A histidine on one of the target's helices sits at the heart of this binding site, among side chains that include a lysine, arginines and tyrosines. The target is a bacterial MarR family EPS-associated transcriptional regulator, and its partner is a helical minibinder of 93 residues.

The target sequence is: MNQEEIELEILKNTGKVISHKTLAEEVGYSVGKVNYVLRGLIEKGLIKAERFINSDKKLQYKYLLTEKGIKEKVDITQRFIDRKKAEYDKLQAEMELYKKQYNYAKESVVK

The starting binder is: SELEEKIENIKSESFSILVYIKHEASDLRREAREAGNQEFVAKAEYILGEVDHYEDAVEQSDDLEELKIIKKAVEALDEELEKIEEAYEEAMQ

The predicted pose of the binder on its target:
Amino acid sequence: MNQEEIELEILKNTGKVISHKTLAEEVGYSVGKVNYVLRGLIEKGLIKAERFINSDKKLQYKYLLTEKGIKEKVDITQRFIDRKKAEYDKLQAEMELYKKQYNYAKESVVK
Amino acid sequence: SELEEKIENIKSESFSILVYIKHEASDLRREAREAGNQEFVAKAEYILGEVDHYEDAVEQSDDLEELKIIKKAVEALDEELEKIEEAYEEAMQ
Repeated sequence: MNQEEIELEILKNTGKVISHKTLAEEVGYSVGKVNYVLRGLIEKGLIKAERFINSDKKLQYKYLLTEKGIKEKVDITQRFIDRKKAEYDKLQAEMELYKKQYNYAKESVVK
Repeated sequence: SELEEKIENIKSESFSILVYIKHEASDLRREAREAGNQEFVAKAEYILGEVDHYEDAVEQSDDLEELKIIKKAVEALDEELEKIEEAYEEAMQ
């Protein structure tokens, strides 16, 4: 999974109280990697961090999409869709080539 | 294991505080730069350097007792930033 795909998975998990550990489990990466990506998203202005105190007097953190973050989430998703379409089109073309090769080989063997 | 889970938990907690400090100190630096307040630009940059230091320390440690000490230091850094923010608000009023 490239960095942009990791960013998208993290952006999907914004808007709720979530620890680095839980987020790391969700995306399948280490806590350190998740922290690195979160730090970059804040630096780019795509998310912001909020802090509040829960009923146990423990600090908790929530990450929220900014307007720029919402736009980037759409843009990343569109690029991912475009890449998958290209992969699909390539496989379709390969299948058509293989069908031609098969038919050609069958005609040649008749002789 | 239980030890690996405790290490992951304390790293997660420390990183959450550090990410928040980075966000707040970056905002302070930006505001102070716009106001021409070089004293508070320097204070914000000091905090950001400490954030980088502690992120590296947390990432490189696999010792639970060391990580507990680091977390205490990170909590102290958070308190230091709050004092700097309070002083900035007073200076700008």

All the structures and binding effects described here come from computation rather than measurement.

In the starting model, the binder's first helix surrounds that histidine, target H20, with S12, F15, S16 and V19. Its second helix offers acidic side chains to target R39, and its third does the same for target R51. Each round makes a swap in the binder and compares the result with the reference, meaning the best design so far.

What does D78→A do on the third helix? Predicted binding is much weaker. In the reference, the aspartate forms a salt bridge, a pairing of opposite charges, with target R51. Alanine has neither the charge nor the reach for this. The variant cannot be placed reliably on the target, so the missing bridge is a likely cause rather than a demonstrated one.

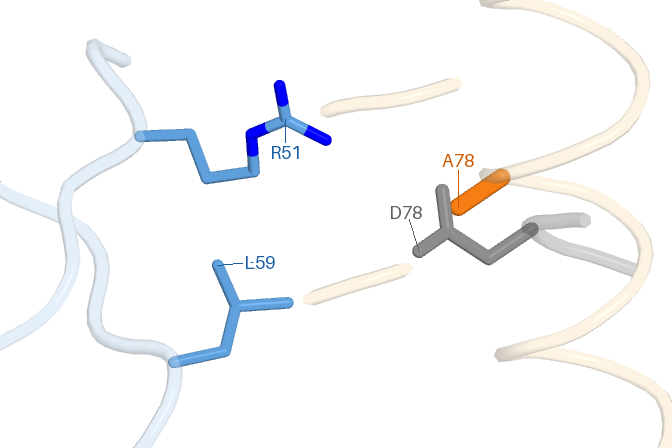
D78→A is shown near target R51 and L59, with the old side chain gray, the new one orange and target residues blue. The close-ups each come from a single predicted structure, whose polar contacts are dashed; the description keeps to bonds found in a majority of the models.

How does Y20→R fare on the first helix? It comes out far behind in the prediction. The binder's tyrosine rests against target R51 and Y61, both on strands, whereas the arginine variant has no dependable bound arrangement. Removing a broad ring and bringing a positive charge toward R51 could both contribute.

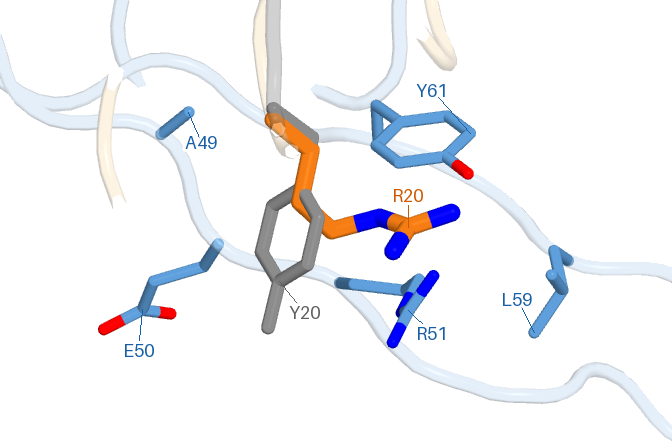
Y20→R is laid onto the earlier design's pose, beside target A49, E50, R51 and Y61.

What follows when E5→K reverses a charge early in the first helix? The model predicts weaker binding. The glutamate pairs with target K21, and with lysine in its place the binder's position becomes uncertain. A reasonable inference is that the new lysine and the target's lysine repel each other.

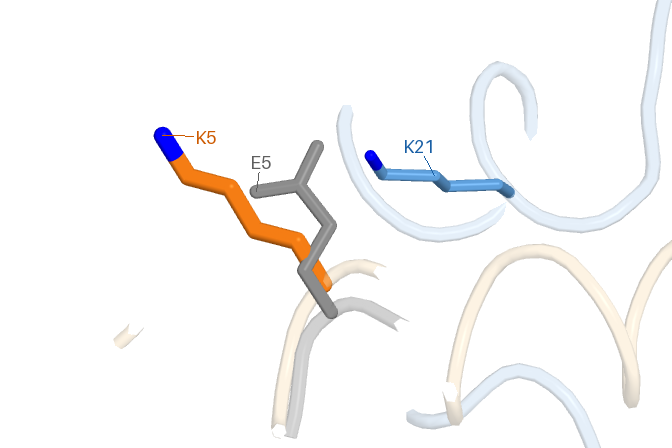
E5→K appears next to target K21.

Where does V19→Q leave the design? It falls well behind the reference in the prediction. This first-helix valine lies against target H20, in the middle of the interface. No trustworthy pose emerges for the glutamine variant, but its polar amide may be costly to shield from water unless it finds hydrogen-bond partners.

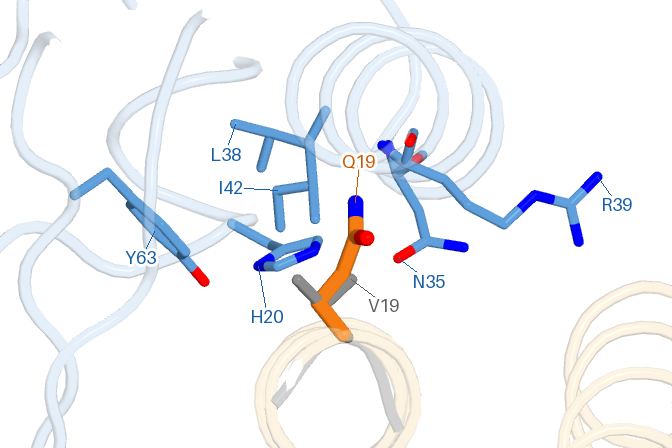
V19→Q is overlaid on the earlier pose, among target H20, L38, R39, I42 and Y63.

What about F15→I, which trades one hydrophobic side chain for another? Predicted binding is far weaker. From the first helix, the phenylalanine ring covers target H20, V31, G32 and N35. Glycine has no side chain, so a flat ring can lie close to the target helix there. The shorter, branched isoleucine probably fits that surface poorly, although its model is too uncertain to show how.

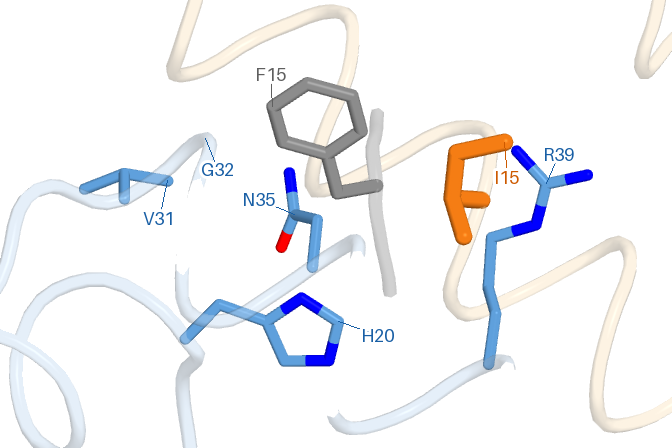
F15→I is drawn with target H20, V31, G32 and N35.

How does the first helix respond to E8→T? Predicted binding is stronger, and this variant replaces the starting design as the reference. The glutamate only grazes target V31, while threonine settles against target K21. Farther along, binder Y20 gains contact with target A49. The compact side chain may let the helix sit more snugly, even though a negative charge is given up near a lysine.

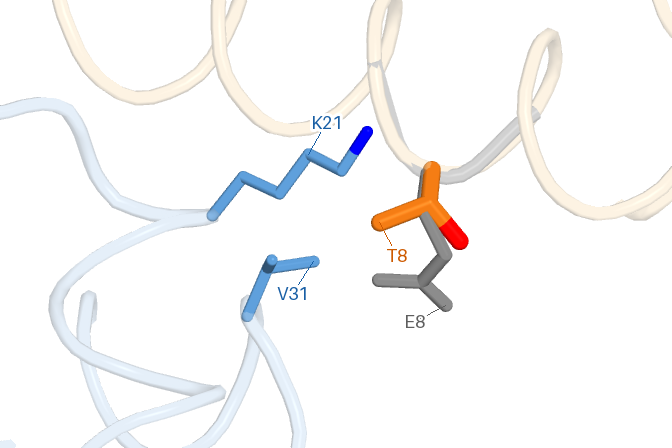
E8→T is shown with target K21 and V31.

With T8 in place, what does E82→Y bring? The design comes out far behind in the prediction. Like D78 a turn away on the third helix, binder E82 forms a salt bridge with target R51. Tyrosine can stack against arginine in other settings, but here the model finds no convincing complex. This suggests that R51 is best met by negative charge at both positions.

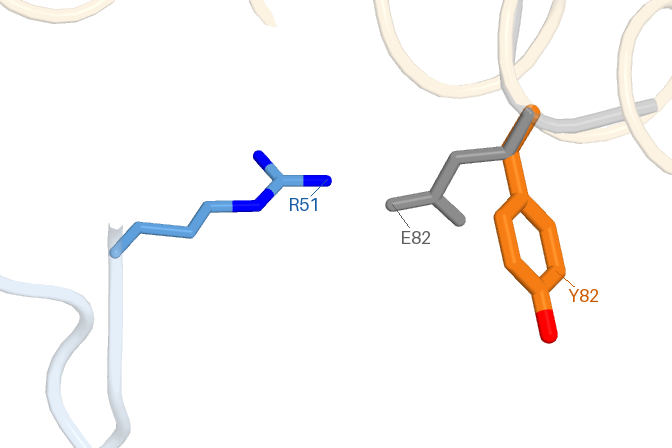
E82→Y is superimposed on the earlier design's pose, next to target R51.

What is the effect of E59→N on the second helix? It comes out ahead in the prediction and is carried forward with T8. The swap shortens the side chain and removes a negative charge, yet both glutamate and asparagine merely brush target G32. The contacts do not explain this gain.

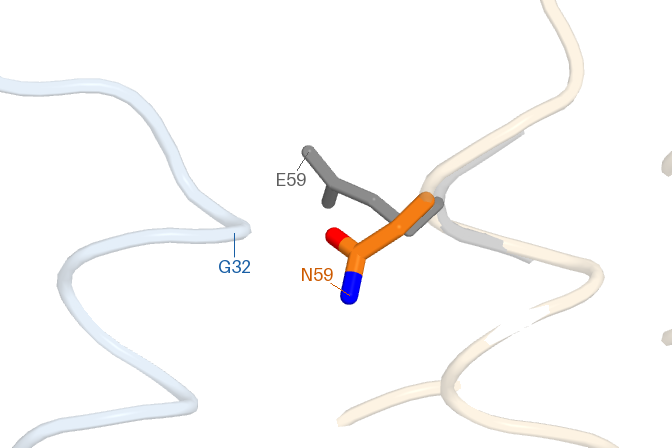
E59→N is seen near target G32.

How does Y20→D compare with this new reference? Computed binding is much weaker. The binder's tyrosine now spreads across target A49, E50, R51 and Y61. Aspartate might in principle attract R51, but the variant yields no reliable placement. Since arginine also fares badly here, loss of the ring's broad surface explains the results better than either charge does.

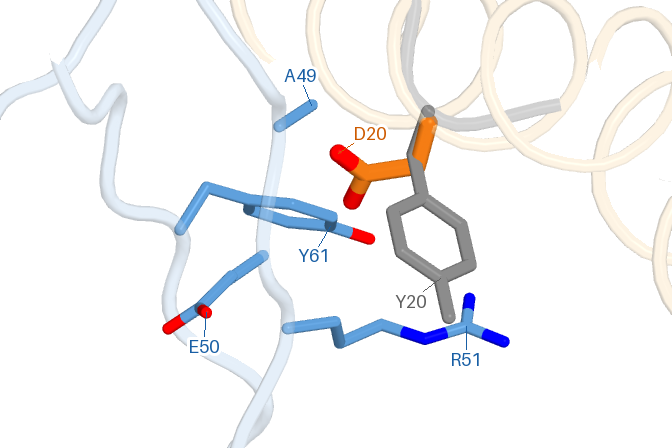
Y20→D is laid onto the earlier pose, with target A49, E50, R51 and Y61.

What happens with K22→F, farther along the first helix? Predicted binding is much stronger, and F22 joins T8 and N59 in the reference. The lysine lies against target R39 and E43, forming a salt bridge with the glutamate but holding its charge close to the arginine's. Phenylalanine keeps contact with both and also reaches target I42. Relief from repulsion and added hydrophobic packing seem to outweigh the lost bridge, a reminder to judge a charged residue by all its neighbors.

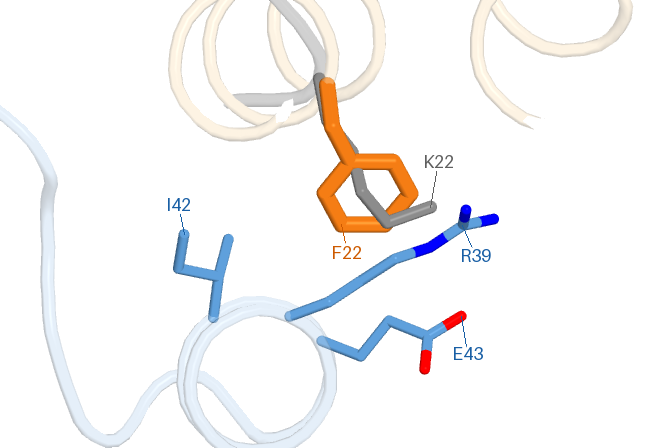
K22→F is displayed against target R39, I42 and E43.

What comes of E5→D, which keeps the charge on a shorter side chain? The prediction is essentially unchanged, so the reference retains E5. The glutamate's salt bridge to target K21 disappears, and aspartate makes no lasting contact with the target. That bridge therefore looks dispensable in this design, and the earlier setback with lysine may owe more to the added positive charge.

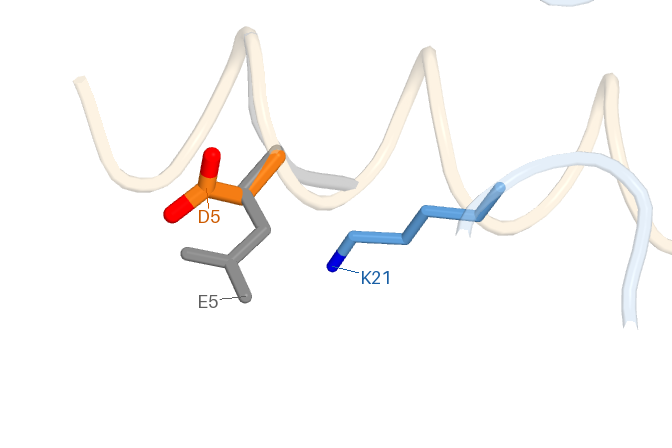
E5→D is pictured with target K21.

How does K72→E, a charge reversal on the third helix, turn out? It draws level in the prediction and is not kept. Neither side chain holds a steady contact with the target, which probably explains why reversing this charge matters so little.

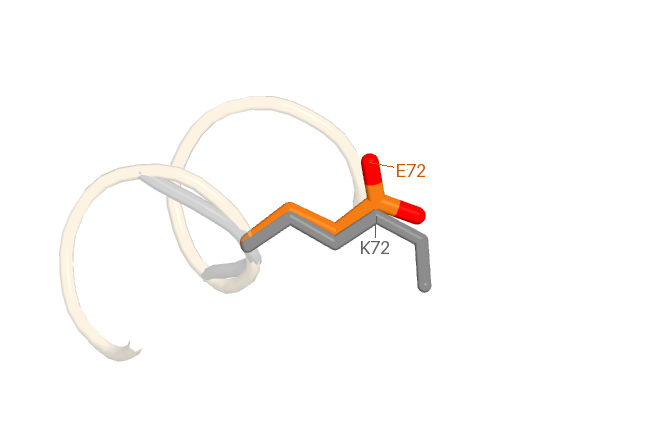
K72→E is shown with no target residue close enough to draw.

What does V19→L do in the middle of the interface? Predicted binding stays about the same, and valine remains. By now the valine touches target H20 and Y63. Leucine keeps these and adds target L38, R39 and I42, while binder S12 loses its packing against H20. The gains and the loss may offset each other. Set beside the glutamine result, this suggests that nonpolar character matters more here than exact size.

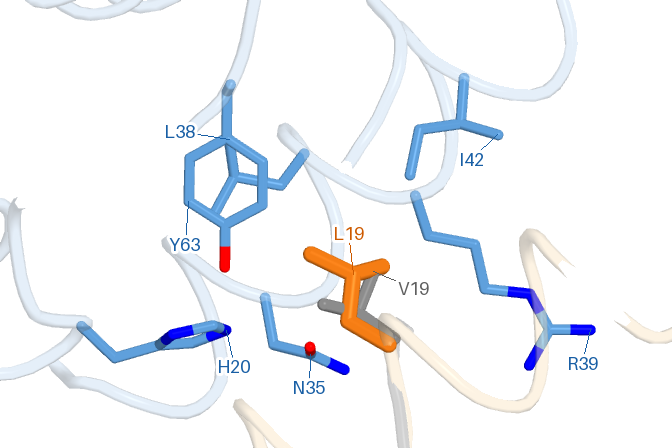
V19→L is drawn among target H20, L38, R39, I42 and Y63.

Where does F15→Y land? It ties with the reference in the prediction, so F15 stays. Tyrosine covers the same target residues as phenylalanine, namely H20, V31, G32 and N35. The shared ring appears to do the work, with the added hydroxyl bringing no evident benefit or cost.

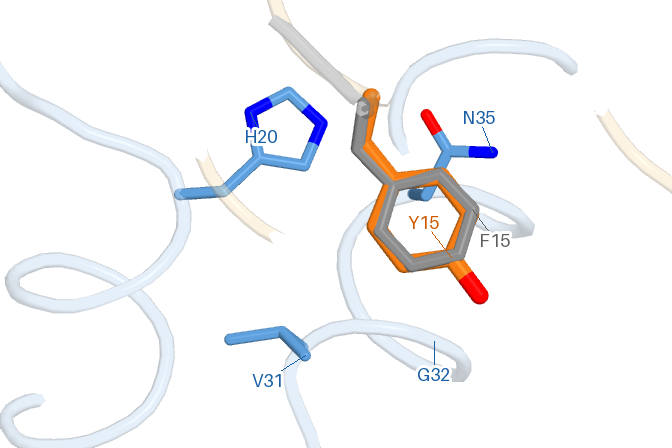
F15→Y appears alongside target H20, V31, G32 and N35.

And F15→M, at the same position? Binding is predicted to be weaker. Methionine still meets target H20, V31 and N35 but misses G32. Nearby, binder S12 stops packing against H20, and binder S16 loses its hydrogen bond to that histidine. Taken with isoleucine and tyrosine, this points to a need for an aromatic ring, which may also help keep its neighbors seated.

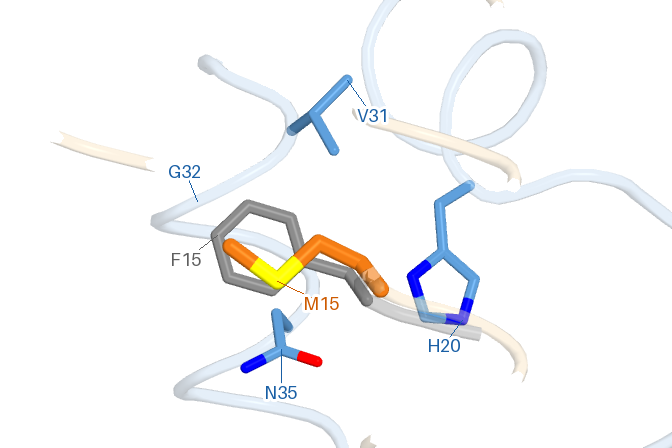
F15→M is shown beside target H20, V31, G32 and N35.

How does H23→Q play out on the first helix? The prediction hardly moves, and the reference keeps its histidine. Both side chains nestle against target I42, K48 and A49, and both form a hydrogen bond to the backbone of A49. Glutamine's similar reach and polar tip apparently let it fill the same role.

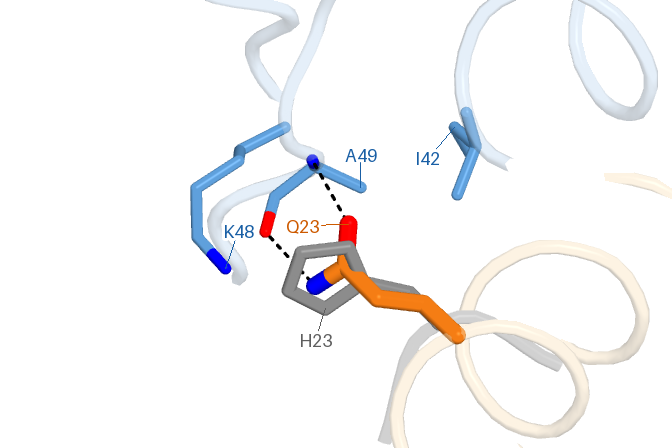
H23→Q is seen with target I42, K48 and A49.

What results from D52→I on the second helix? Predicted binding is on a par with the reference, and the swap is left out. Aspartate forms a salt bridge with target R39, whereas isoleucine simply leans against that arginine. Packing may make up for the lost attraction, particularly as the reference has another acid, binder E55, paired with R39.

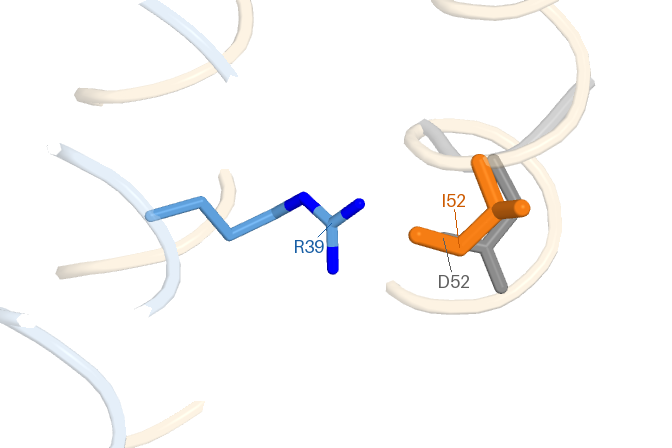
D52→I is drawn next to target R39.

The best design overall carries E8→T + K22→F + E59→N and comes out far ahead of the start in the prediction, with a confidently modelled interface.

Its sequence is: SELEEKITNIKSESFSILVYIFHEASDLRREAREAGNQEFVAKAEYILGEVDHYEDAVNQSDDLEELKIIKKAVEALDEELEKIEEAYEEAMQ

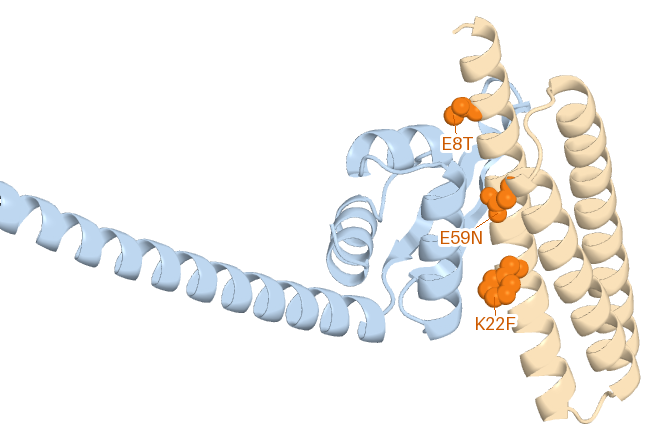
The whole final complex is shown with the target pale blue, the binder pale orange and the side chains that differ from the start as orange spheres.

Against this target, the predictions favor a binder whose first helix presents an aromatic and nonpolar face. Position 15 suits phenylalanine or tyrosine over target H20, V31, G32 and N35, and position 19 suits valine or leucine beside H20. Tyrosine at 20 covers the target's strands, while phenylalanine at 22 lies across target R39, I42 and E43. Position 23 accepts histidine or glutamine for its hydrogen bond to the target backbone. Binder S12 and S16 also form hydrogen bonds around H20, though no swap tests them.

Around that face, the predictions favor acids at binder positions 78 and 82 for target R51, threonine at 8 against target K21 and, for unclear reasons, asparagine at 59. The salt bridges from positions 5 and 52 appear more negotiable. The models argue against losing the rings at 15 or 20, placing a polar side chain at 19, removing either acid facing R51, or setting lysine at 5 or 22, where the target already presents a positive charge.